Editing a nanobody against Q6MZZ7

A phenylalanine on a loop of the target, the protein with UniProt accession Q6MZZ7, lay at the centre of this site, where two of a nanobody's binding loops met. All the structures and outcomes that follow were computed, and none came from an assay.

The target sequence was: TFKDETFPAADSSIGQKLLQEKRLSNVIWKRPQDLPGGPPHFILDDISRFDIQQGGAADCWFLAALGSLTQNPQYRQKILMVQSFSHQYAGIFRFRFWQCGQWVEVVIDDRLPVQGDKCLFVRPRHQNQEFWPCLLEKAYAKLLGSYSDLHYGFLEDALVDLTGGVITNIHLHSSPVDLVKAVKTATKAGSLITCATPSGPTDTAQAMENGLVSLHAYTVTGAEQIQYRRGWEEIISLWNPWGWGEAEWRGRWSDGSQEWEETCDPRKSQLHKKREDGEFWMSCQDFQQKFIAMFICSEI

The starting nanobody was: QVQLVESGGGLVQPGGSLRLSCAASGFTTSTFRSYTLGWFRQAPGQGLEAVAAITSSGGRTYYADSVKGRFTISRDNSKNTLYLQMNSLRAEDTAVYYCAAHPGYGTYYTELYDYWGQGTLVTVSS

Computed backbone of the complex, before any changes:
Amino acid sequence: TFKDETFPAADSSIGQKLLQEKRLSNVIWKRPQDLPGGPPHFILDDISRFDIQQGGAADCWFLAALGSLTQNPQYRQKILMVQSFSHQYAGIFRFRFWQCGQWVEVVIDDRLPVQGDKCLFVRPRHQNQEFWPCLLEKAYAKLLGSYSDLHYGFLEDALVDLTGGVITNIHLHSSPVDLVKAVKTATKAGSLITCATPSGPTDTAQAMENGLVSLHAYTVTGAEQIQYRRGWEEIISLWNPWGWGEAEWRGRWSDGSQEWEETCDPRKSQLHKKREDGEFWMSCQDFQQKFIAMFICSEI
Amino acid sequence: QVQLVESGGGLVQPGGSLRLSCAASGFTTSTFRSYTLGWFRQAPGQGLEAVAAITSSGGRTYYADSVKGRFTISRDNSKNTLYLQMNSLRAEDTAVYYCAAHPGYGTYYTELYDYWGQGTLVTVSS
Repeated sequence: TFKDETFPAADSSIGQKLLQEKRLSNVIWKRPQDLPGGPPHFILDDISRFDIQQGGAADCWFLAALGSLTQNPQYRQKILMVQSFSHQYAGIFRFRFWQCGQWVEVVIDDRLPVQGDKCLFVRPRHQNQEFWPCLLEKAYAKLLGSYSDLHYGFLEDALVDLTGGVITNIHLHSSPVDLVKAVKTATKAGSLITCATPSGPTDTAQAMENGLVSLHAYTVTGAEQIQYRRGWEEIISLWNPWGWGEAEWRGRWSDGSQEWEETCDPRKSQLHKKREDGEFWMSCQDFQQKFIAMFICSEI
Repeated sequence: QVQLVESGGGLVQPGGSLRLSCAASGFTTSTFRSYTLGWFRQAPGQGLEAVAAITSSGGRTYYADSVKGRFTISRDNSKNTLYLQMNSLRAEDTAVYYCAAHPGYGTYYTELYDYWGQGTLVTVSS
């Protein structure tokens, strides 16, 4: 099987920042076949943002962009290509990123950094053994230099690196914006949409009492005008690349909230899917108060 | 509340070097470490241009193409200070340089920076 000499299964590929910050020792690299859980898959079922689960690097800026990208068939086909652990498998995987005006192919071996048989960074979904997100994260780490170079990146870079597109940025506290119109227009055009919370009391991302995570990036997955009591409210849906329901919004329109019980909107069951998968709704008013920036990345 | 003060500007010959500093103060609900910081410049008759930016942890940097390899951004979180080392200066680098801070995740777009210094003039002339 292939062994990549330019991004080896070694501490240099992780980088000193993460090795020191996380106090990592005894890091072993394994191919997916050597992990417990059964036969590995590159893609199992359809590609979705729910296949992604952030691990030890603070790379939500990348994973949020990737979450949005999963809804665009042309970009995800361009990036992921057709690959598998069975057909013509040699331990080699390829991905494409936009760099300096052109699509660049990044080739990796499939040795992933683990500790105790669990991936240190993006993890495969628990029961599916689906590895495309882990391998894509490794490829992006290789592109940037190391896994440490994923740690707290620039929101714009991931969007451009995945698409070659043009970014519109919105300061949510100082810009007038019709959020529902902006999100619907961008979604219809196949644009990627991400957003970010401001810094909290520390220099790291932390779950807050209201369920949002400070210093963190989210995917914007939809926006709607919904019937509520005697009027209409605007709501927006977000996806947290942590991938767990424990860090989901707990205010108005959150999963299980009074607003969902009281709405008579005929789309209620379509819009409200109570899952602990990192996706949730909130009012656009709360969104504009709690988030600081939104990014829309569109084709040229 | 957050205050940024630049220093180190001046007149320099082409090919010369300058080091700009930006002292930050006035943090109440967050720390200097949690801000994304940047240097921006405005040449006479021109718009504001991003020069360099550095993420909250200091792990990632951004540089405009026009300054890559010549300028180095850095931060000293213990002194609440941002730096810009400018080497191999050219006449085109003449501008007022501004230090700025974004209270959130990394960005280098000027529209997202909330706090700005007064600026320091850099003149590159023979």

Numbering ran sequentially along each chain, with no antibody scheme. That phenylalanine was Phe154, and the binder's CDR2 gathered around it along with Tyr108 of CDR3. Nearby, binder Tyr105 nestled among target Trp61, Tyr152, Leu215 and their neighbours, while CDR1 reached the target loop running from Ser199 to Thr204. Each round edited the best binder so far, the working design.

Round one made S56N/T107S, and predicted binding stayed about level. In CDR2, Ser56 had only grazed the target, whereas Asn56 hydrogen-bonded to the backbone of target Asp203. In CDR3, serine kept threonine's hydroxyl and its bond to target Glu156. Neither edit was kept.

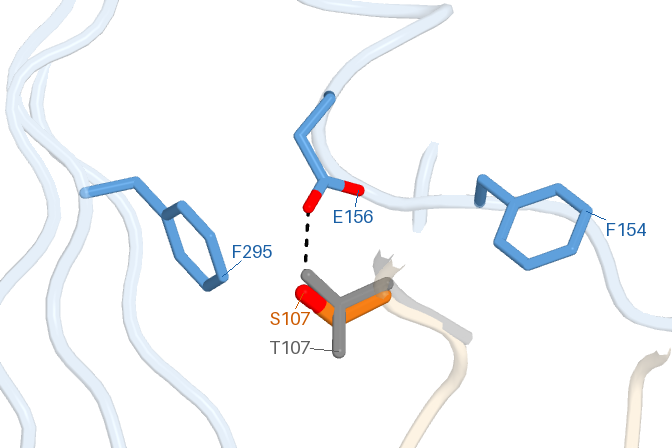
T107S is shown by target Phe154, Glu156 and Phe295, with the old side chain gray, the new one orange and target residues blue. Only one of the repeated predictions is pictured each time, with dashes for its possible hydrogen bonds; the description keeps to bonds found in a majority of the models.

Round two, T55L/S57L/R60V/Y62I/E111N, underperformed in silico by a wide margin. Binder Thr55, Arg60 and Tyr62 had all rested against target Phe154, with Arg60 also pairing with target Asp157. Binder Ser57 had bonded to target Lys17, and Glu111 had leaned on target Asn169. The variant could not be placed reliably. Stripping polar groups from CDR2 may have hurt, but no single edit could be blamed, and all were dropped.

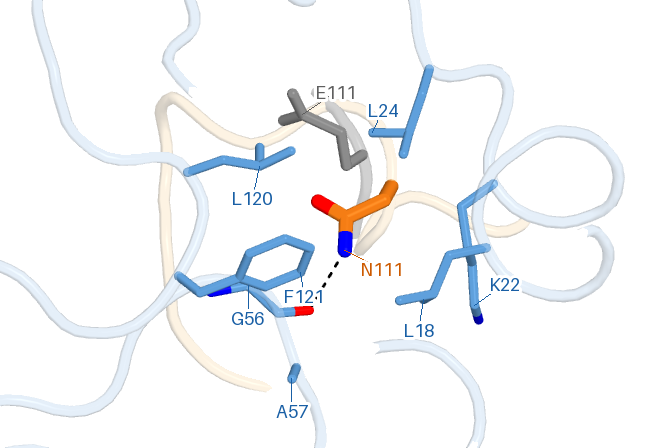
E111N is shown with target Leu18, Lys22 and Phe121, the old binder overlaid on the new pose.

In round three, R60Y/G106I/Y108H/L112V came out far behind in the prediction. Binder Arg60 and Tyr108 had engaged target Phe154 and Asp157, Gly106 had bonded backbone to backbone with target Leu155, and Leu112 had touched target Phe295. A branched isoleucine might have crowded that close backbone approach, but with no trustworthy model this remained a guess. The starting design stood.

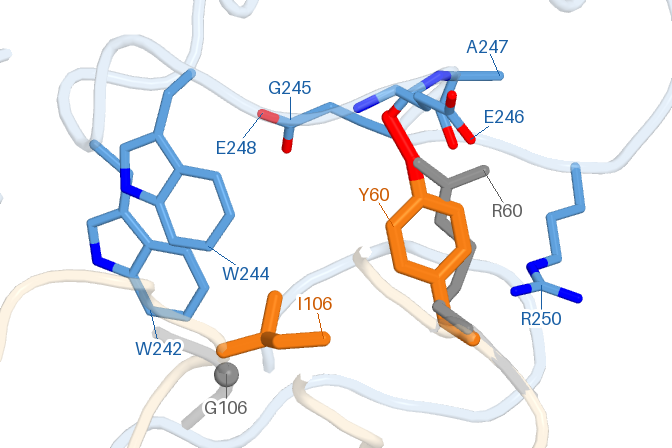
R60Y/G106I is shown with target Trp242, Trp244 and Glu246, the old binder overlaid on the new pose.

Round four, S30Y/S56N/G106A/E111D/L112M, slightly outperformed the start in silico. In CDR1, Tyr30 lay against target Gly200, which serine had hardly reached, and bonded to the backbone of target Ser199. Binder Asn56 met target Asp203, Ala106 touched target Phe154, and the shorter Asp111 drew back from target Asn169. The flexible Met112 kept leucine's partners on the target's strands and added Ile170. The credit could not be divided, and all five edits entered the working design.

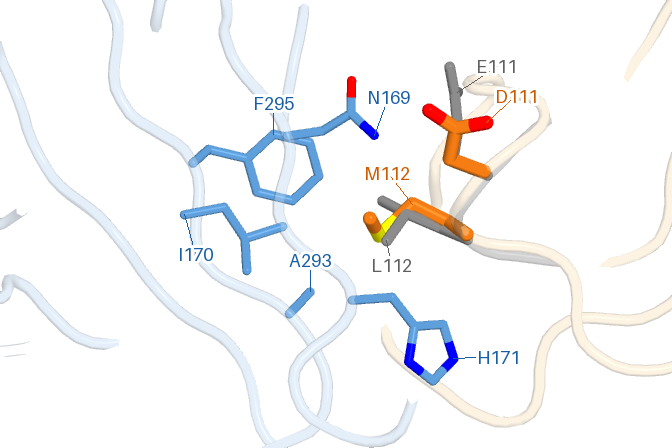
E111D/L112M is shown by target Asn169, Ile170, His171 and Phe295.

Round five tried T55M, which left expected affinity about unchanged. The binder's threonine had touched target Phe154, and the longer methionine also covered Tyr152 and Gly153. Meanwhile binder Tyr108 and Tyr109 lost some contact with target Glu156, perhaps cancelling the gain. Thr55 stayed.

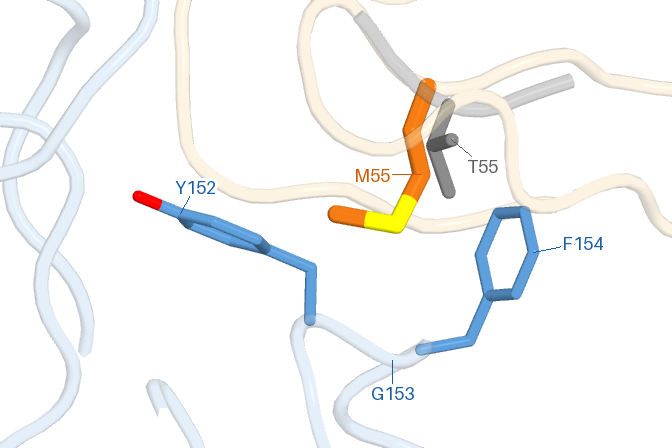
T55M is shown by target Tyr152, Gly153 and Phe154.

D111L, in round six, was predicted to impair binding severely. Binder Asp111 had merely brushed target Asn169 and His171, and the variant gave no dependable complex, so contacts did not explain the drop. Possibly a charged, water-loving side chain here helped CDR3 hold its shape. The aspartate remained.

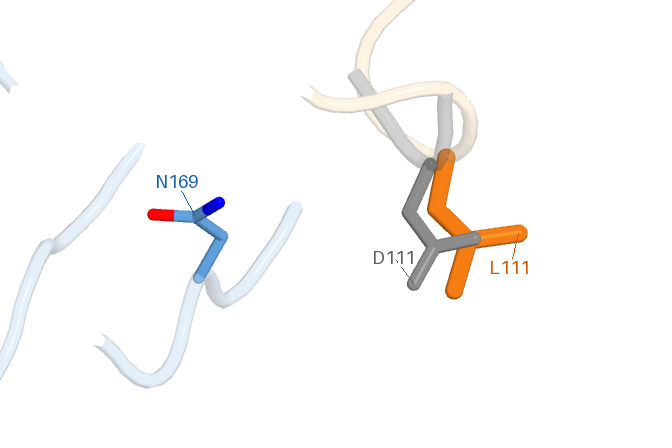
D111L is shown by target Asn169.

Round seven made the reversion A106G and came out slightly ahead in the prediction. The backbone bond to target Leu155 survived, and with alanine's methyl gone from target Phe154, binder Arg60 settled against that ring again. This spot seemed to prefer no side chain, which suggested that round four had gained despite its alanine. Gly106 was carried forward.

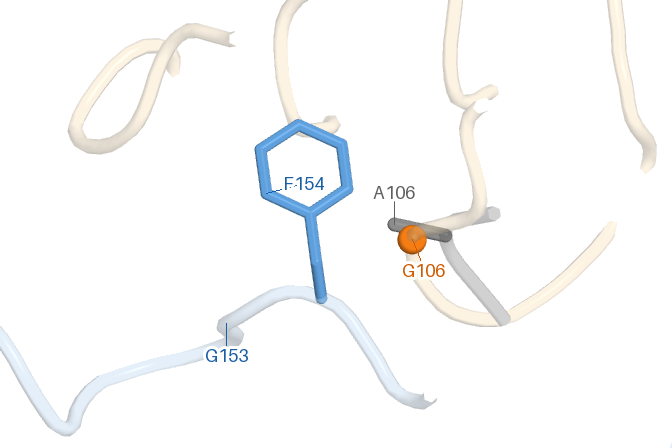
A106G is shown by target Gly153 and Phe154.

Round eight, L37M/N56R, was expected to reduce affinity. Where Asn56 had made only glancing contact, Arg56 reached target Leu215 and formed a salt bridge and a backbone bond with target Asp203. However, binder Pro103 and Gly104 lost hydrogen bonds to target Ser199. Position 37 in CDR1 had no lasting target contact in either form, though it might have acted through the fold. Either edit could have been responsible, and both were discarded.

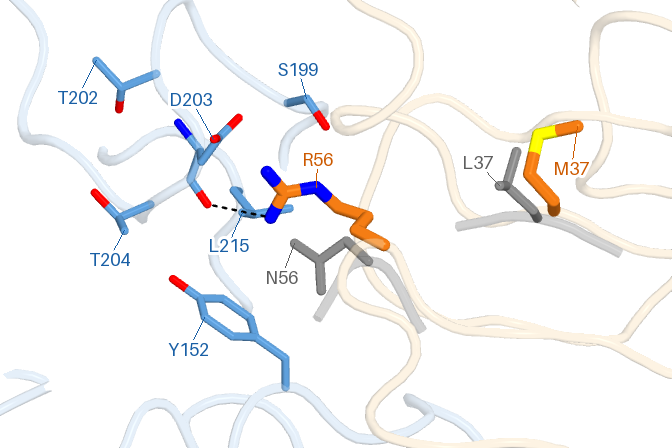
L37M/N56R is shown with target Ser199, Asp203 and Leu215.

With N56H, round nine ended roughly even in silico. The histidine ring fitted against target Tyr152, Asp203 and Leu215, which asparagine had only skimmed, and bonded to the Asp203 backbone. Small losses at binder Pro103 and Met112 may have offset this. The working design kept Asn56.

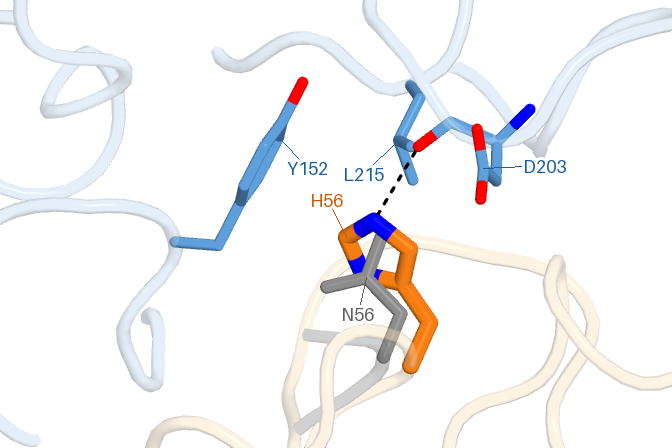
N56H is shown by target Tyr152, Asp203 and Leu215.

Round ten introduced G58H, and the prediction hardly moved. This CDR2 glycine had no regular partner, while histidine bonded to target Lys17, Glu21 and Asp203. But binder Arg60 let go of target Phe154 and Asp157, so the loop appeared to trade one grip for another. The edit was set aside.

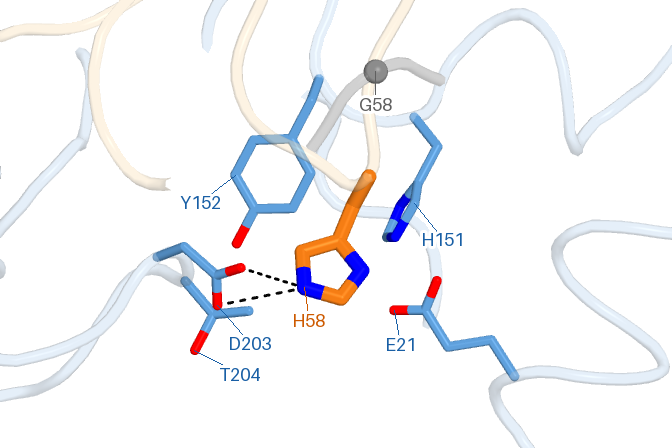
G58H is shown with target Glu21, Tyr152 and Asp203, the old binder overlaid on the new pose.

In round eleven, S57Q was predicted to improve binding slightly. Binder Ser57 had by then been only loosely near target Lys17, His151 and Tyr152. Glutamine lay along Tyr152 and bonded to the backbone of target Asp203, probably because its amide sat on a longer arm. Gln57 joined the working design.

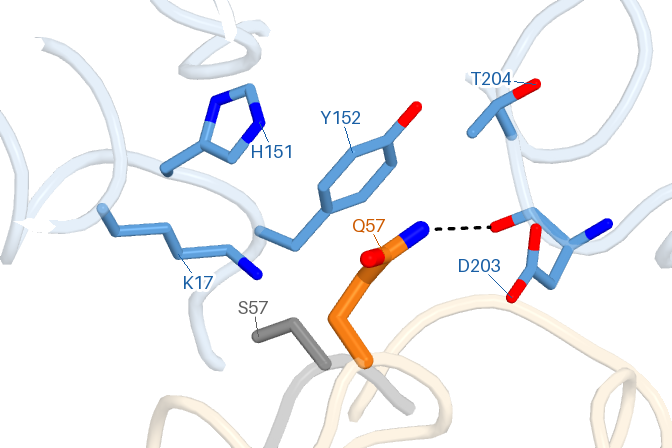
S57Q is shown by target Lys17, Tyr152 and Asp203.

Round twelve changed the same position with Q57Y, which slightly underperformed in silico. Tyrosine preserved glutamine's contacts and added target Thr204. Yet binder Asn56 lost its bond to target Asp203, Arg60 its bridge to target Asp157, and Tyr105 its contact with target His216. The bulky ring may have nudged its neighbours, and Gln57 was retained.

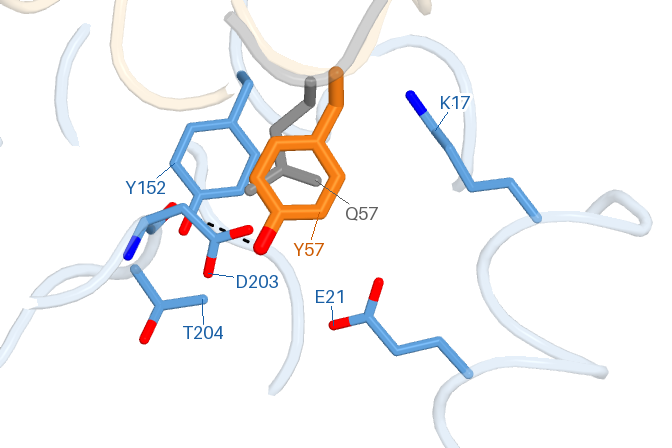
Q57Y is shown by target Tyr152, Asp203 and Thr204.

Round thirteen, S34T/N56H, came out ahead in the prediction. In CDR1, Thr34 kept serine's backbone bond to target Ser199 and, with an extra methyl, pressed against target Thr202 and Asp203. His56 kept asparagine's bond to the Asp203 backbone and also lay against target Tyr152 and Leu215. Binder Gln57 gained a bond to target Lys17, although Arg60 lost its bridge to target Asp157. Since N56H alone had been neutral earlier, the gain plausibly needed Thr34 or the newly adjacent Gln57. Both edits were adopted.

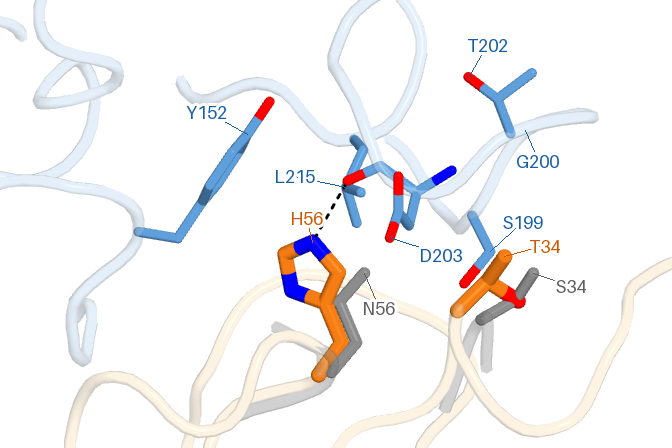
S34T/N56H is shown by target Tyr152, Thr202, Asp203 and Leu215.

T34H, in round fourteen, made little difference to expected affinity. Histidine gave up threonine's contact with target Asp203 but bonded to the target backbone from Gly200 to Thr202. Binder Arg33 lost its salt bridge to Asp203 while Arg60 regained its own to target Asp157, apparently an even exchange. Thr34 stayed.

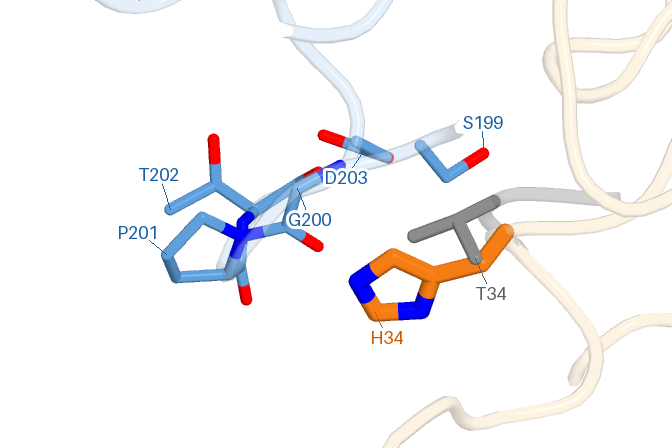
T34H is shown by target Ser199, Gly200, Pro201 and Thr202.

Round fifteen made T29S/T31P/Q57S and about matched the working design in silico. In CDR1, position 29 remained out of steady contact, while Pro31 newly touched target Pro201. Ser57 kept the bond to target Lys17 but lost glutamine's hold on target Tyr152 and Asp203. Proline may have compensated, or glutamine may have mattered less beside His56. None of the edits was kept.

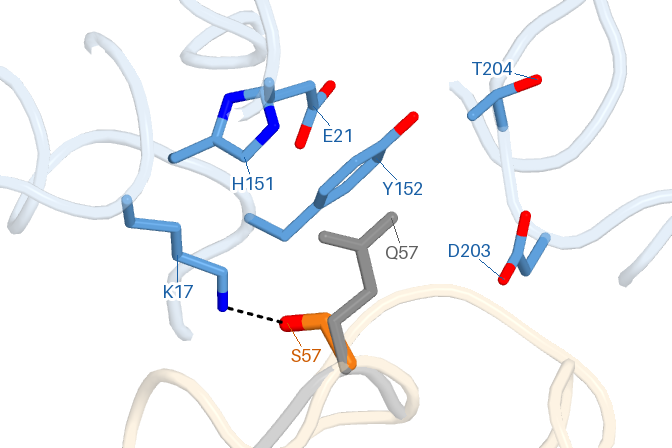
Q57S is shown by target Lys17, Tyr152 and Asp203.

The best design was therefore the one from round thirteen, carrying S30Y/S34T/S56H/S57Q/E111D/L112M. It far outperformed the start in silico, and its interface was modelled with confidence.

Its sequence was: QVQLVESGGGLVQPGGSLRLSCAASGFTTYTFRTYTLGWFRQAPGQGLEAVAAITHQGGRTYYADSVKGRFTISRDNSKNTLYLQMNSLRAEDTAVYYCAAHPGYGTYYTDMYDYWGQGTLVTVSS

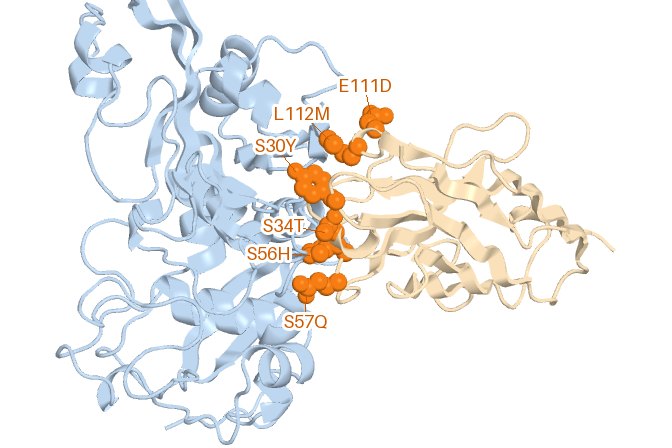
The whole final complex is shown with the target pale blue, the binder pale orange and side chains that differ from the start as orange spheres.

So what did this target want? The predictions favored keeping the binder's CDR3 core: aromatic Tyr105 by target Trp61, a bare Gly106 against target Leu155, a hydroxyl at 107 for target Glu156, and Tyr108 and Tyr109 alongside. Around target Phe154 they retained binder Thr55, Tyr62 and a long, positive Arg60, which finally paired with target Asp149. Most of these positions were never edited alone, so their case rested largely on contacts. On the target's strands, the favored design placed a flexible, hydrophobic Met112 next to an acidic Asp111.

Toward target Tyr152 and the loop around Asp203, the predictions favored side chains that could both pack and hydrogen-bond: tyrosine at binder position 30, histidine at 56 and glutamine at 57, with threonine or histidine at 34. They argued strongly against leucine at 111 and against bundles of edits that removed Arg60 with other interface residues, plainly against L37M/N56R as a pair, and mildly against alanine at 106 or tyrosine at 57. A new contact often brought no predicted gain when established ones slipped elsewhere.